A minibinder for a Bacteroidales aspartyl protease

The target is an aspartyl protease from Bacteroidales, or possibly one domain of it. The site takes in a short helix with exposed aliphatic side chains, the neighbouring loops and strands, and the hydrophobic helix near the amino terminus.

Target sequence: MKKYKILALISVLLLLSSCQSKKSEYDPYAIPNTPAKPKVSKSSFEISFKKTEGNLKTVHIKLNGTNGYDAIFDTGCSGMLISSLELIDLLKSKTLTQDDYLGETVSSIADGTVIKNDVYNIREITITDKNGQSHTLRDIKATVVDNPGAEILIGSSVIDNLAKKSYTVDLEKKVIRFQ

The starting binder has 68 residues in three helices: QEFSAKEKKFIFKVLMELAKSGDKKLFEIAYDLAEEWDKASNNPKYSKEDLLKKFGEYEKELKESAKR

Folding the sequences together gives this model.
Amino acid sequence: MKKYKILALISVLLLLSSCQSKKSEYDPYAIPNTPAKPKVSKSSFEISFKKTEGNLKTVHIKLNGTNGYDAIFDTGCSGMLISSLELIDLLKSKTLTQDDYLGETVSSIADGTVIKNDVYNIREITITDKNGQSHTLRDIKATVVDNPGAEILIGSSVIDNLAKKSYTVDLEKKVIRFQ
Amino acid sequence: QEFSAKEKKFIFKVLMELAKSGDKKLFEIAYDLAEEWDKASNNPKYSKEDLLKKFGEYEKELKESAKR
Repeated sequence: MKKYKILALISVLLLLSSCQSKKSEYDPYAIPNTPAKPKVSKSSFEISFKKTEGNLKTVHIKLNGTNGYDAIFDTGCSGMLISSLELIDLLKSKTLTQDDYLGETVSSIADGTVIKNDVYNIREITITDKNGQSHTLRDIKATVVDNPGAEILIGSSVIDNLAKKSYTVDLEKKVIRFQ
Repeated sequence: QEFSAKEKKFIFKVLMELAKSGDKKLFEIAYDLAEEWDKASNNPKYSKEDLLKKFGEYEKELKESAKR
């Protein structure tokens, strides 16, 4: 029984509460809309998903060409979240360097508690479609949640870069179709 | 050889503190410690006790530099 999924949902809600964020020169939630990203795909493709007990959808990804992870597909989150476990794995594989450290975010929750989270650049996020073809996003900013039981969340700015026009969640076939 | 959940939590804490420092030397130490942890996990020739002591020394130094 995996209880850390509830903690991940709480963490997402806290981070989405950006109205209390103090601005910094470096805002990890302000993902660039832009520009120098390579195109992900010229044609449509389908990525399989699995449902969790909480009816969240997970997709399989790789970070920096290393281990695979199940990440929550979450259109309610603007950015990407990883746990300390993913960070440690990237350190062990030496696919994260000092240049990838991007600083801290500062946010507060409703009771005034200040939360600080480190931000790292993830050089490559790779998703393999149902036909075995790889789709790679480059230079994605990820906020590190200090709870090692937290789920990986891939939010709308990451998701939108996979689609040229649209994506459709097909509940019967259990795929996300990107066009 | 295996590390207990308590030992892993301690190791993760120290590695995270080193990695998020933004200091190039501390980041290189985090690389070295992560590699030493992997070696000790796979080969009992490498002392688990010596490794944990080494992590404790870095934790102490990190706390002292933070609390001048």

At the outset, the binder's first helix lays Phe12, Leu15, Met16 and Ala19 along the target helix running from Ser84 to Lys92. Its second helix brings Phe27 and Tyr31 against the target's Leu91 and the loop beyond. All the structures are computed, and each change in binding reflects a prediction about the modelled interface, not a measurement.

With arginine in place of Met16, the binder is predicted to hold the target more firmly. Methionine lies against the target's Ser84 and Leu87, whereas arginine keeps Leu87 and forms a salt bridge to Asp146. The pose shifts, and the binder's Lys20 gains a salt bridge to the target's Glu104, so the benefit may come from either charge pairing or the new seating. This mutant becomes the best design so far.

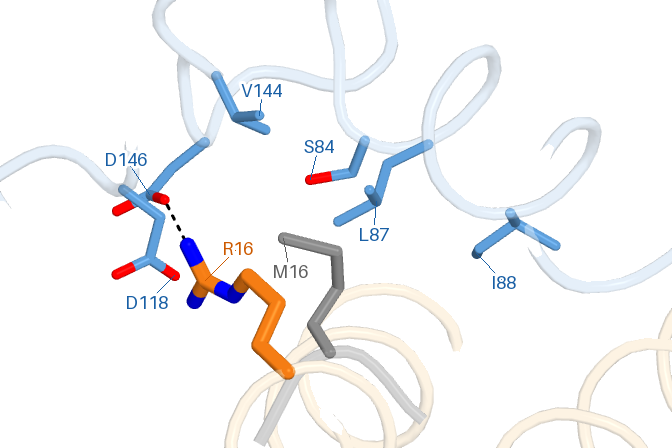
Arginine in place of Met16 near the target's Leu87 and Asp146, with the old side chain gray, the new one orange and target residues blue. These views use one predicted model apiece and draw its polar contacts as dashes; the text goes by what most predictions agree on, which may be fewer bonds.

Tyrosine in place of Lys20 is a large setback for predicted binding. The lysine, in the first helix, rests against the target's Tyr101 and pairs with Glu104 and Asp118. The mutant cannot be placed reliably, probably because a neutral ring cannot satisfy those carboxylates.

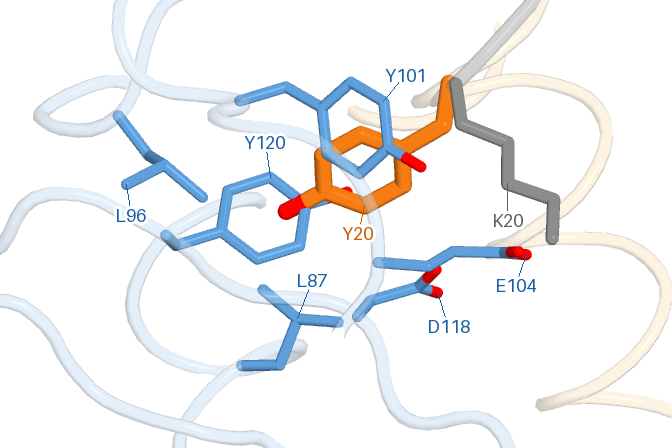
Tyrosine in place of Lys20, laid onto the earlier pose, near the target's Tyr101, Glu104 and Asp118.

Together, isoleucine in place of Lys20, glutamate in place of Lys24 and glutamate in place of Asp38 have a very unfavorable computed effect. No dependable pose emerges. In the second helix, Lys24 only grazes the target's Gln98, and glutamate preserves the charge with which Asp38 pairs with the target's Lys92. Losing Lys20 is therefore the likeliest cause, though it is not isolated here.

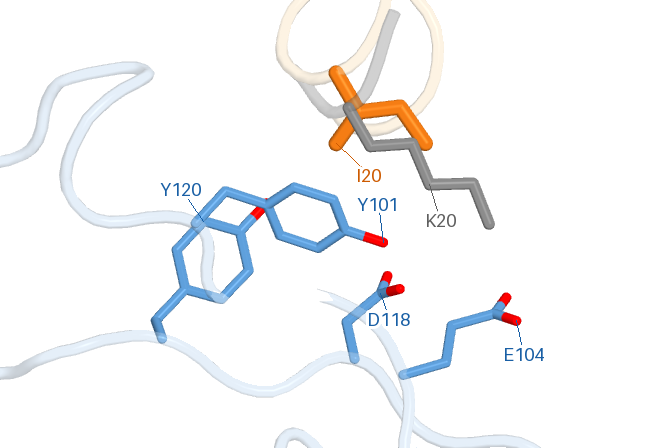
Isoleucine in place of Lys20 near the target's Tyr101, Glu104 and Asp118.

A mutant with glycine in place of Phe12, methionine in place of Ala19 and phenylalanine in place of Ala34 is expected to be far looser than the best design so far. Its position on the target is uncertain. Phe12 had covered the target's Ser84, Leu85, Ile88 and Pro148, while the alanines sat by Tyr120 and Lys92. Glycine may weaken the helix, or the larger side chains may crowd the interface.

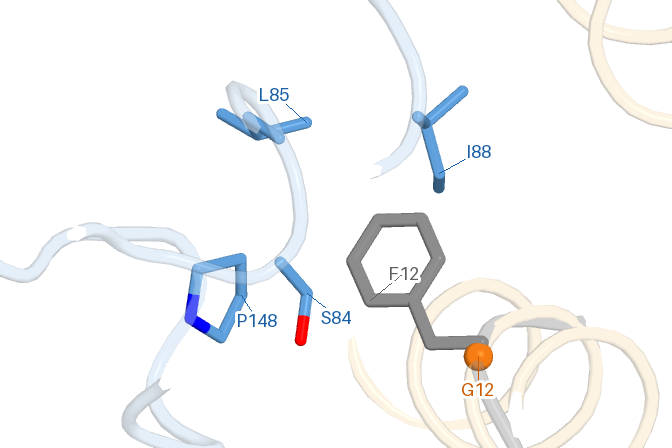
Glycine in place of Phe12, laid onto the earlier pose, near the target's Leu85, Ile88 and Pro148.

For histidine in place of Leu15, the computed verdict is strongly unfavorable. Leucine makes a hydrophobic contact with the target's Ile88, and the mutant finds no convincing pose. A polar ring is presumably a poor partner for that aliphatic surface.

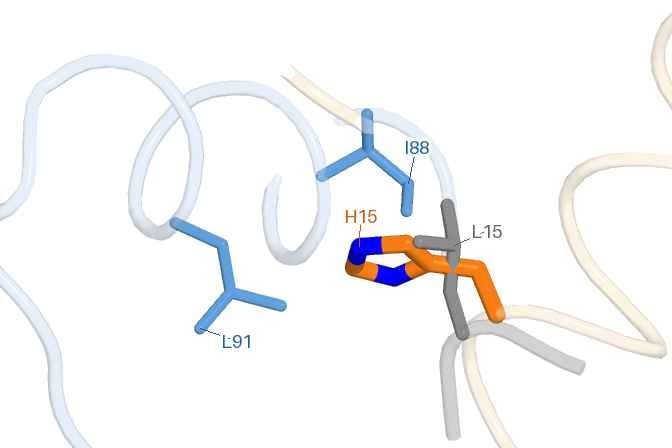
Histidine in place of Leu15 near the target's Ile88 and Leu91.

With phenylalanine in place of Asp23, the binder is predicted to bind much worse. Either side chain merely brushes the target's Gln98 from the loop between the first two helices, so the contacts do not explain the loss.

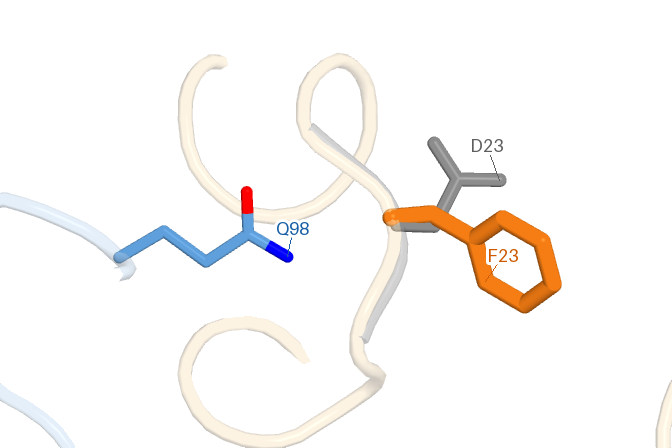
Phenylalanine in place of Asp23 near the target's Gln98.

Glutamine in place of Tyr31 gives a firmer modelled hold. It keeps the contacts with the target's Leu91 and Lys94, although the hydrogen bond to the Leu96 backbone goes, as does the contact between the binder's Arg16 and the target's Leu87. The binder's Asp32 and Glu35 now form salt bridges with Lys94, perhaps because the slimmer side chain gives them access. This is the new best design so far.

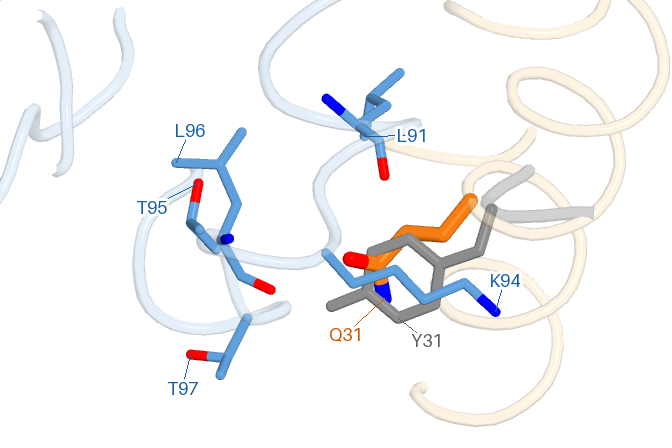
Glutamine in place of Tyr31 near the target's Leu91, Lys94 and Leu96.

Glutamine in place of Arg68 is a neutral change for predicted binding. Neither residue makes lasting contact with the target from the binder's carboxyl terminus, and the arginine stays.

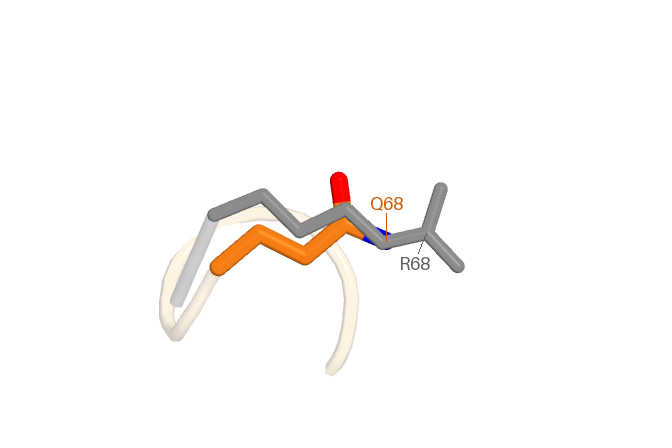
Glutamine in place of Arg68, with no target residue close enough to draw.

Methionine in place of Arg16, a return to the starting residue, has essentially no computed effect. By now the arginine pairs with the target's Asp118, and methionine trades that for contact with Leu87. The arginine is kept, but its earlier advantage seems to depend on the surrounding design.

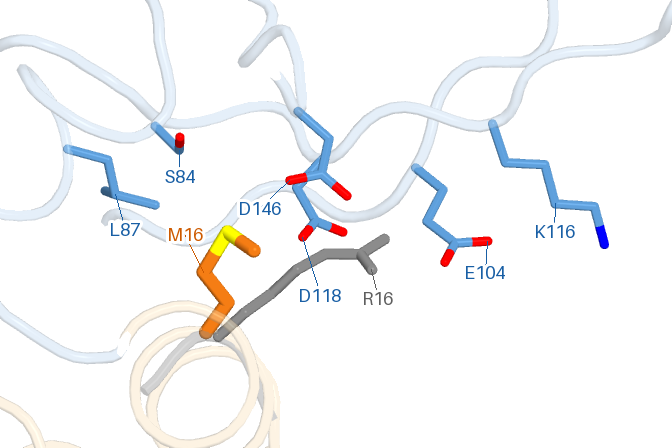
Methionine in place of Arg16 near the target's Leu87, Asp118 and Asp146.

Combining phenylalanine in place of Ala19, arginine in place of Lys20 and isoleucine in place of Gln31 gives a binder predicted to be much looser. The phenylalanine reaches the target's Ile88 and Leu91, but the arginine retains only Glu104, and the isoleucine loses Lys94 and scarcely meets Leu91. The pose shifts, and the binder's Phe27, Asp32 and Ala34 part from the target's Leu96, Lys94 and Leu91, respectively. Bulk at position 19 may lever the second helix away, though any of the substitutions could contribute.

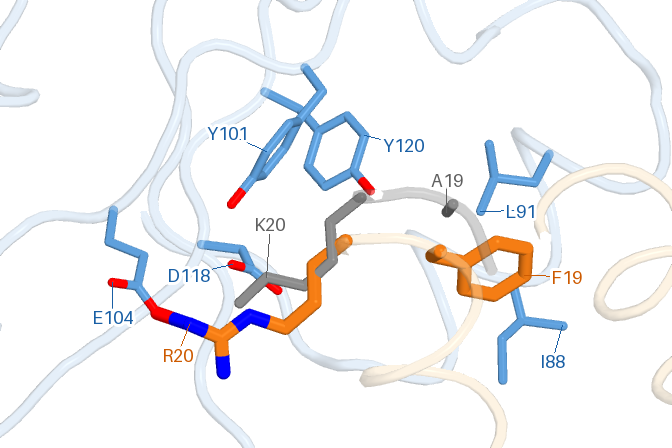
Arginine in place of Lys20 and phenylalanine in place of Ala19 near the target's Ile88, Leu91, Glu104 and Asp118.

For glycine in place of Phe12, glutamate in place of Ala19 and asparagine in place of Asp32, the prediction is heavily unfavorable. No trustworthy pose is found. Besides putting glycine in a helix, the mutant brings a charge near the target's Leu91, Tyr101 and Tyr120 and removes an acidic partner of Lys94. These effects cannot be separated.

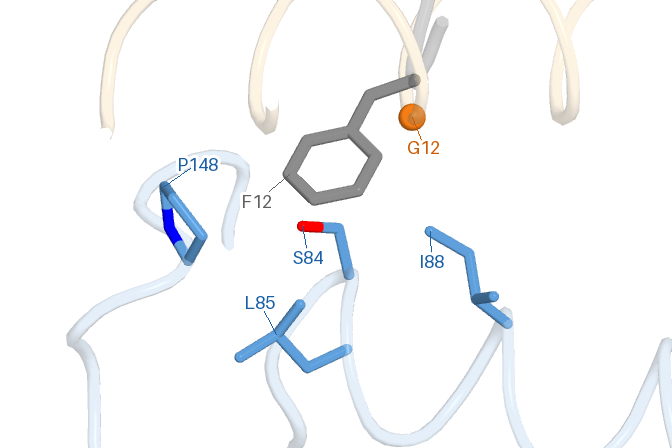
Glycine in place of Phe12 near the target's Ser84, Leu85, Ile88 and Pro148.

With leucine in place of Glu35, expected binding is about the same. A salt bridge to the target's Lys94 gives way to a glancing contact with Lys92, suggesting that this bridge contributes little. The substitution is not kept.

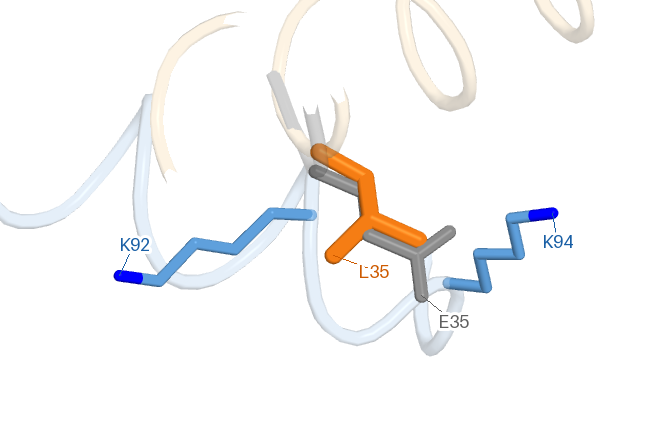
Leucine in place of Glu35 near the target's Lys92 and Lys94.

With arginine in place of Gly22, leucine in place of Phe27 and arginine in place of Glu35, the modelled hold is about as firm as before. From the loop, Arg22 pairs with the target's Asp99 and hydrogen bonds to the Tyr101 backbone. Leu27 keeps the target's Thr97 and Gln98 but loses Leu91 and Leu96. Arg35 hydrogen bonds to the target's Lys92 backbone, while bringing like charge close to Lys94. Gains and losses may cancel, and none of these is carried forward.

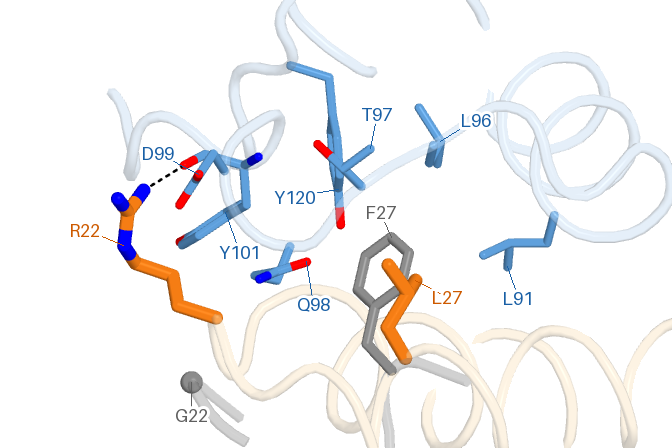
Leucine in place of Phe27 and arginine in place of Gly22 near the target's Leu91, Leu96, Asp99 and Tyr101.

Glutamine in place of Phe27 is a severe setback for computed binding, leaving no reliable pose. The ring had lain against the target's Leu91, Leu96, Thr97 and Gln98. Since leucine is tolerated in the previous mutant, hydrophobic character may matter more here than aromaticity.

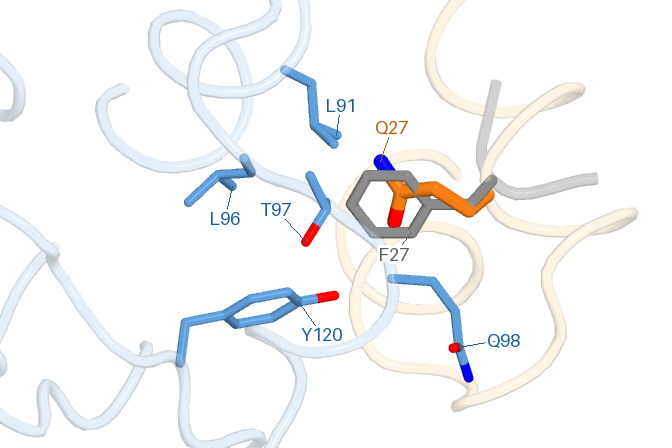
Glutamine in place of Phe27, laid onto the earlier pose, near the target's Leu91, Leu96, Thr97 and Gln98.

Alanine in place of Phe12, arginine in place of Lys13 and glutamine in place of Glu35 together have a favorable predicted effect. Ala12 touches only the target's Ile88, but Arg13 pairs with Asp146, where lysine had no steady contact. Gln35 gives up the target's Lys94 to hydrogen bond with the Lys92 backbone. The pose shifts: the binder's Lys8, Arg16 and Ala19 settle against the target's Pro148, Leu87 and Leu91, respectively, while Asp32 loses its salt bridge. Alanine, which suits a helix better than glycine, may make room for this seating, but no substitution can claim the credit alone. The mutant becomes the best design so far.

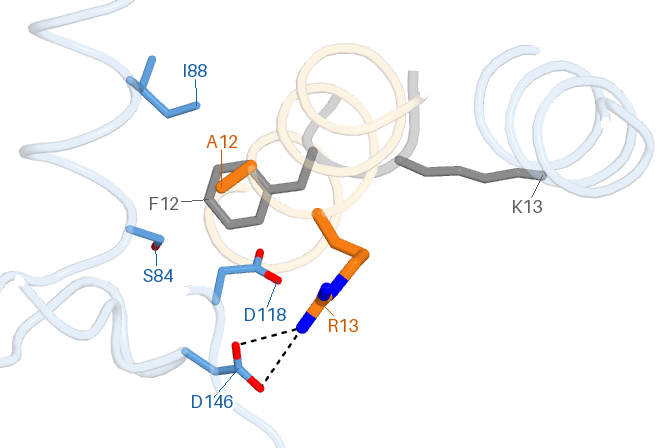
Alanine in place of Phe12 and arginine in place of Lys13, with the old binder laid onto the new pose, near the target's Ile88 and Asp146.

Glutamine in place of Leu26, methionine in place of Leu62 and phenylalanine in place of Lys63 yield a far looser complex in the prediction. Position 26 has no steady target contact either way, while the third-helix substitutions lose the target's Leu13 and a faint contact with Leu14. The pose shifts, restoring the binder's Asp32 bridge to the target's Lys94 but detaching Lys8, Ala12 and Arg13 of the binder. Disturbed packing within the binder is one possible cause.

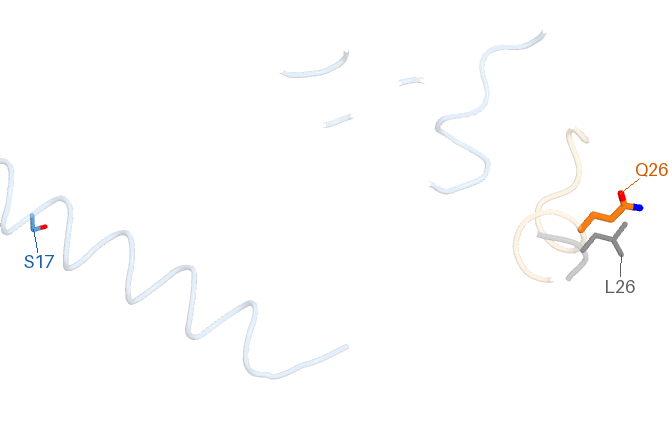
Glutamine in place of Leu26 near the target's Ser17.

For tryptophan in place of Arg13, threonine in place of Lys20 and tyrosine in place of Phe27, the computed verdict is very unfavorable. The mutant cannot be positioned with confidence. It removes charges that paired with the target's Asp146, Glu104 and Asp118 and adds a hydroxyl near Leu91 and Leu96, any of which could be costly.

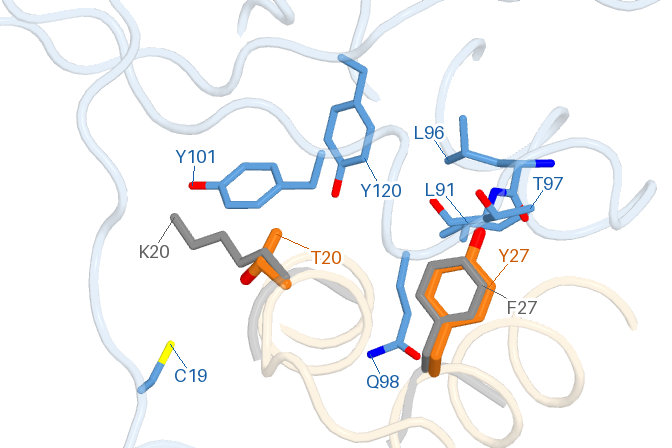
Tyrosine in place of Phe27 and threonine in place of Lys20, laid onto the earlier pose, near the target's Leu91, Leu96 and Tyr101.

The best design overall carries Ala12, Arg13, Arg16, Gln31 and Gln35, and is predicted to bind far better than the start: QEFSAKEKKFIARVLRELAKSGDKKLFEIAQDLAQEWDKASNNPKYSKEDLLKKFGEYEKELKESAKR

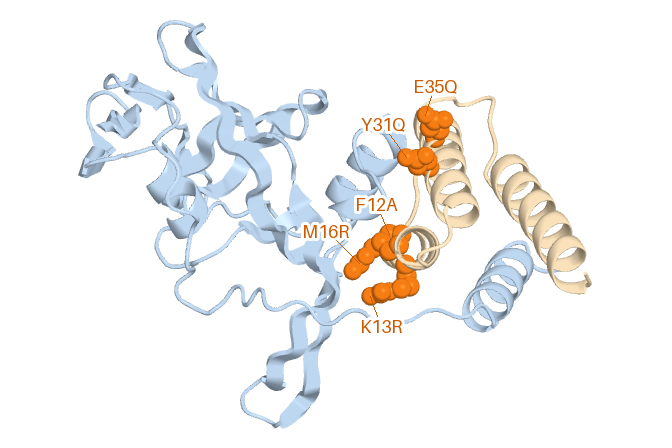
The whole final complex, with the target pale blue, the binder pale orange and side chains that differ from the start as orange spheres.

The predictions favor a hydrophobic centre flanked by complementary charges. The binder's Leu15 and Phe27 cover the target's Ile88, Leu91 and Leu96, and a polar substitution at either alone is very costly. Alanine suits binder positions 12 and 19, although neither is tested singly. The binder's Lys20 pairs with the target's Glu104 and Asp118, and Arg13 and Arg16 extend that basic face to Asp146, though methionine can serve at 16.

Along the second helix, the predictions favor glutamine over tyrosine at 31, where the final model again shows a hydrogen bond to the target's Leu96 backbone. The binder's Asp38 pairs with the target's Lys92, and position 35 is permissive. The third helix lies along the target's amino-terminal helix, with the binder's Leu52 and Phe55 against Leu7. Also disfavored are phenylalanine at binder position 23 and every mutant that replaces Lys20, puts glycine at 12 or enlarges Ala19, although the last two are seen only alongside other substitutions.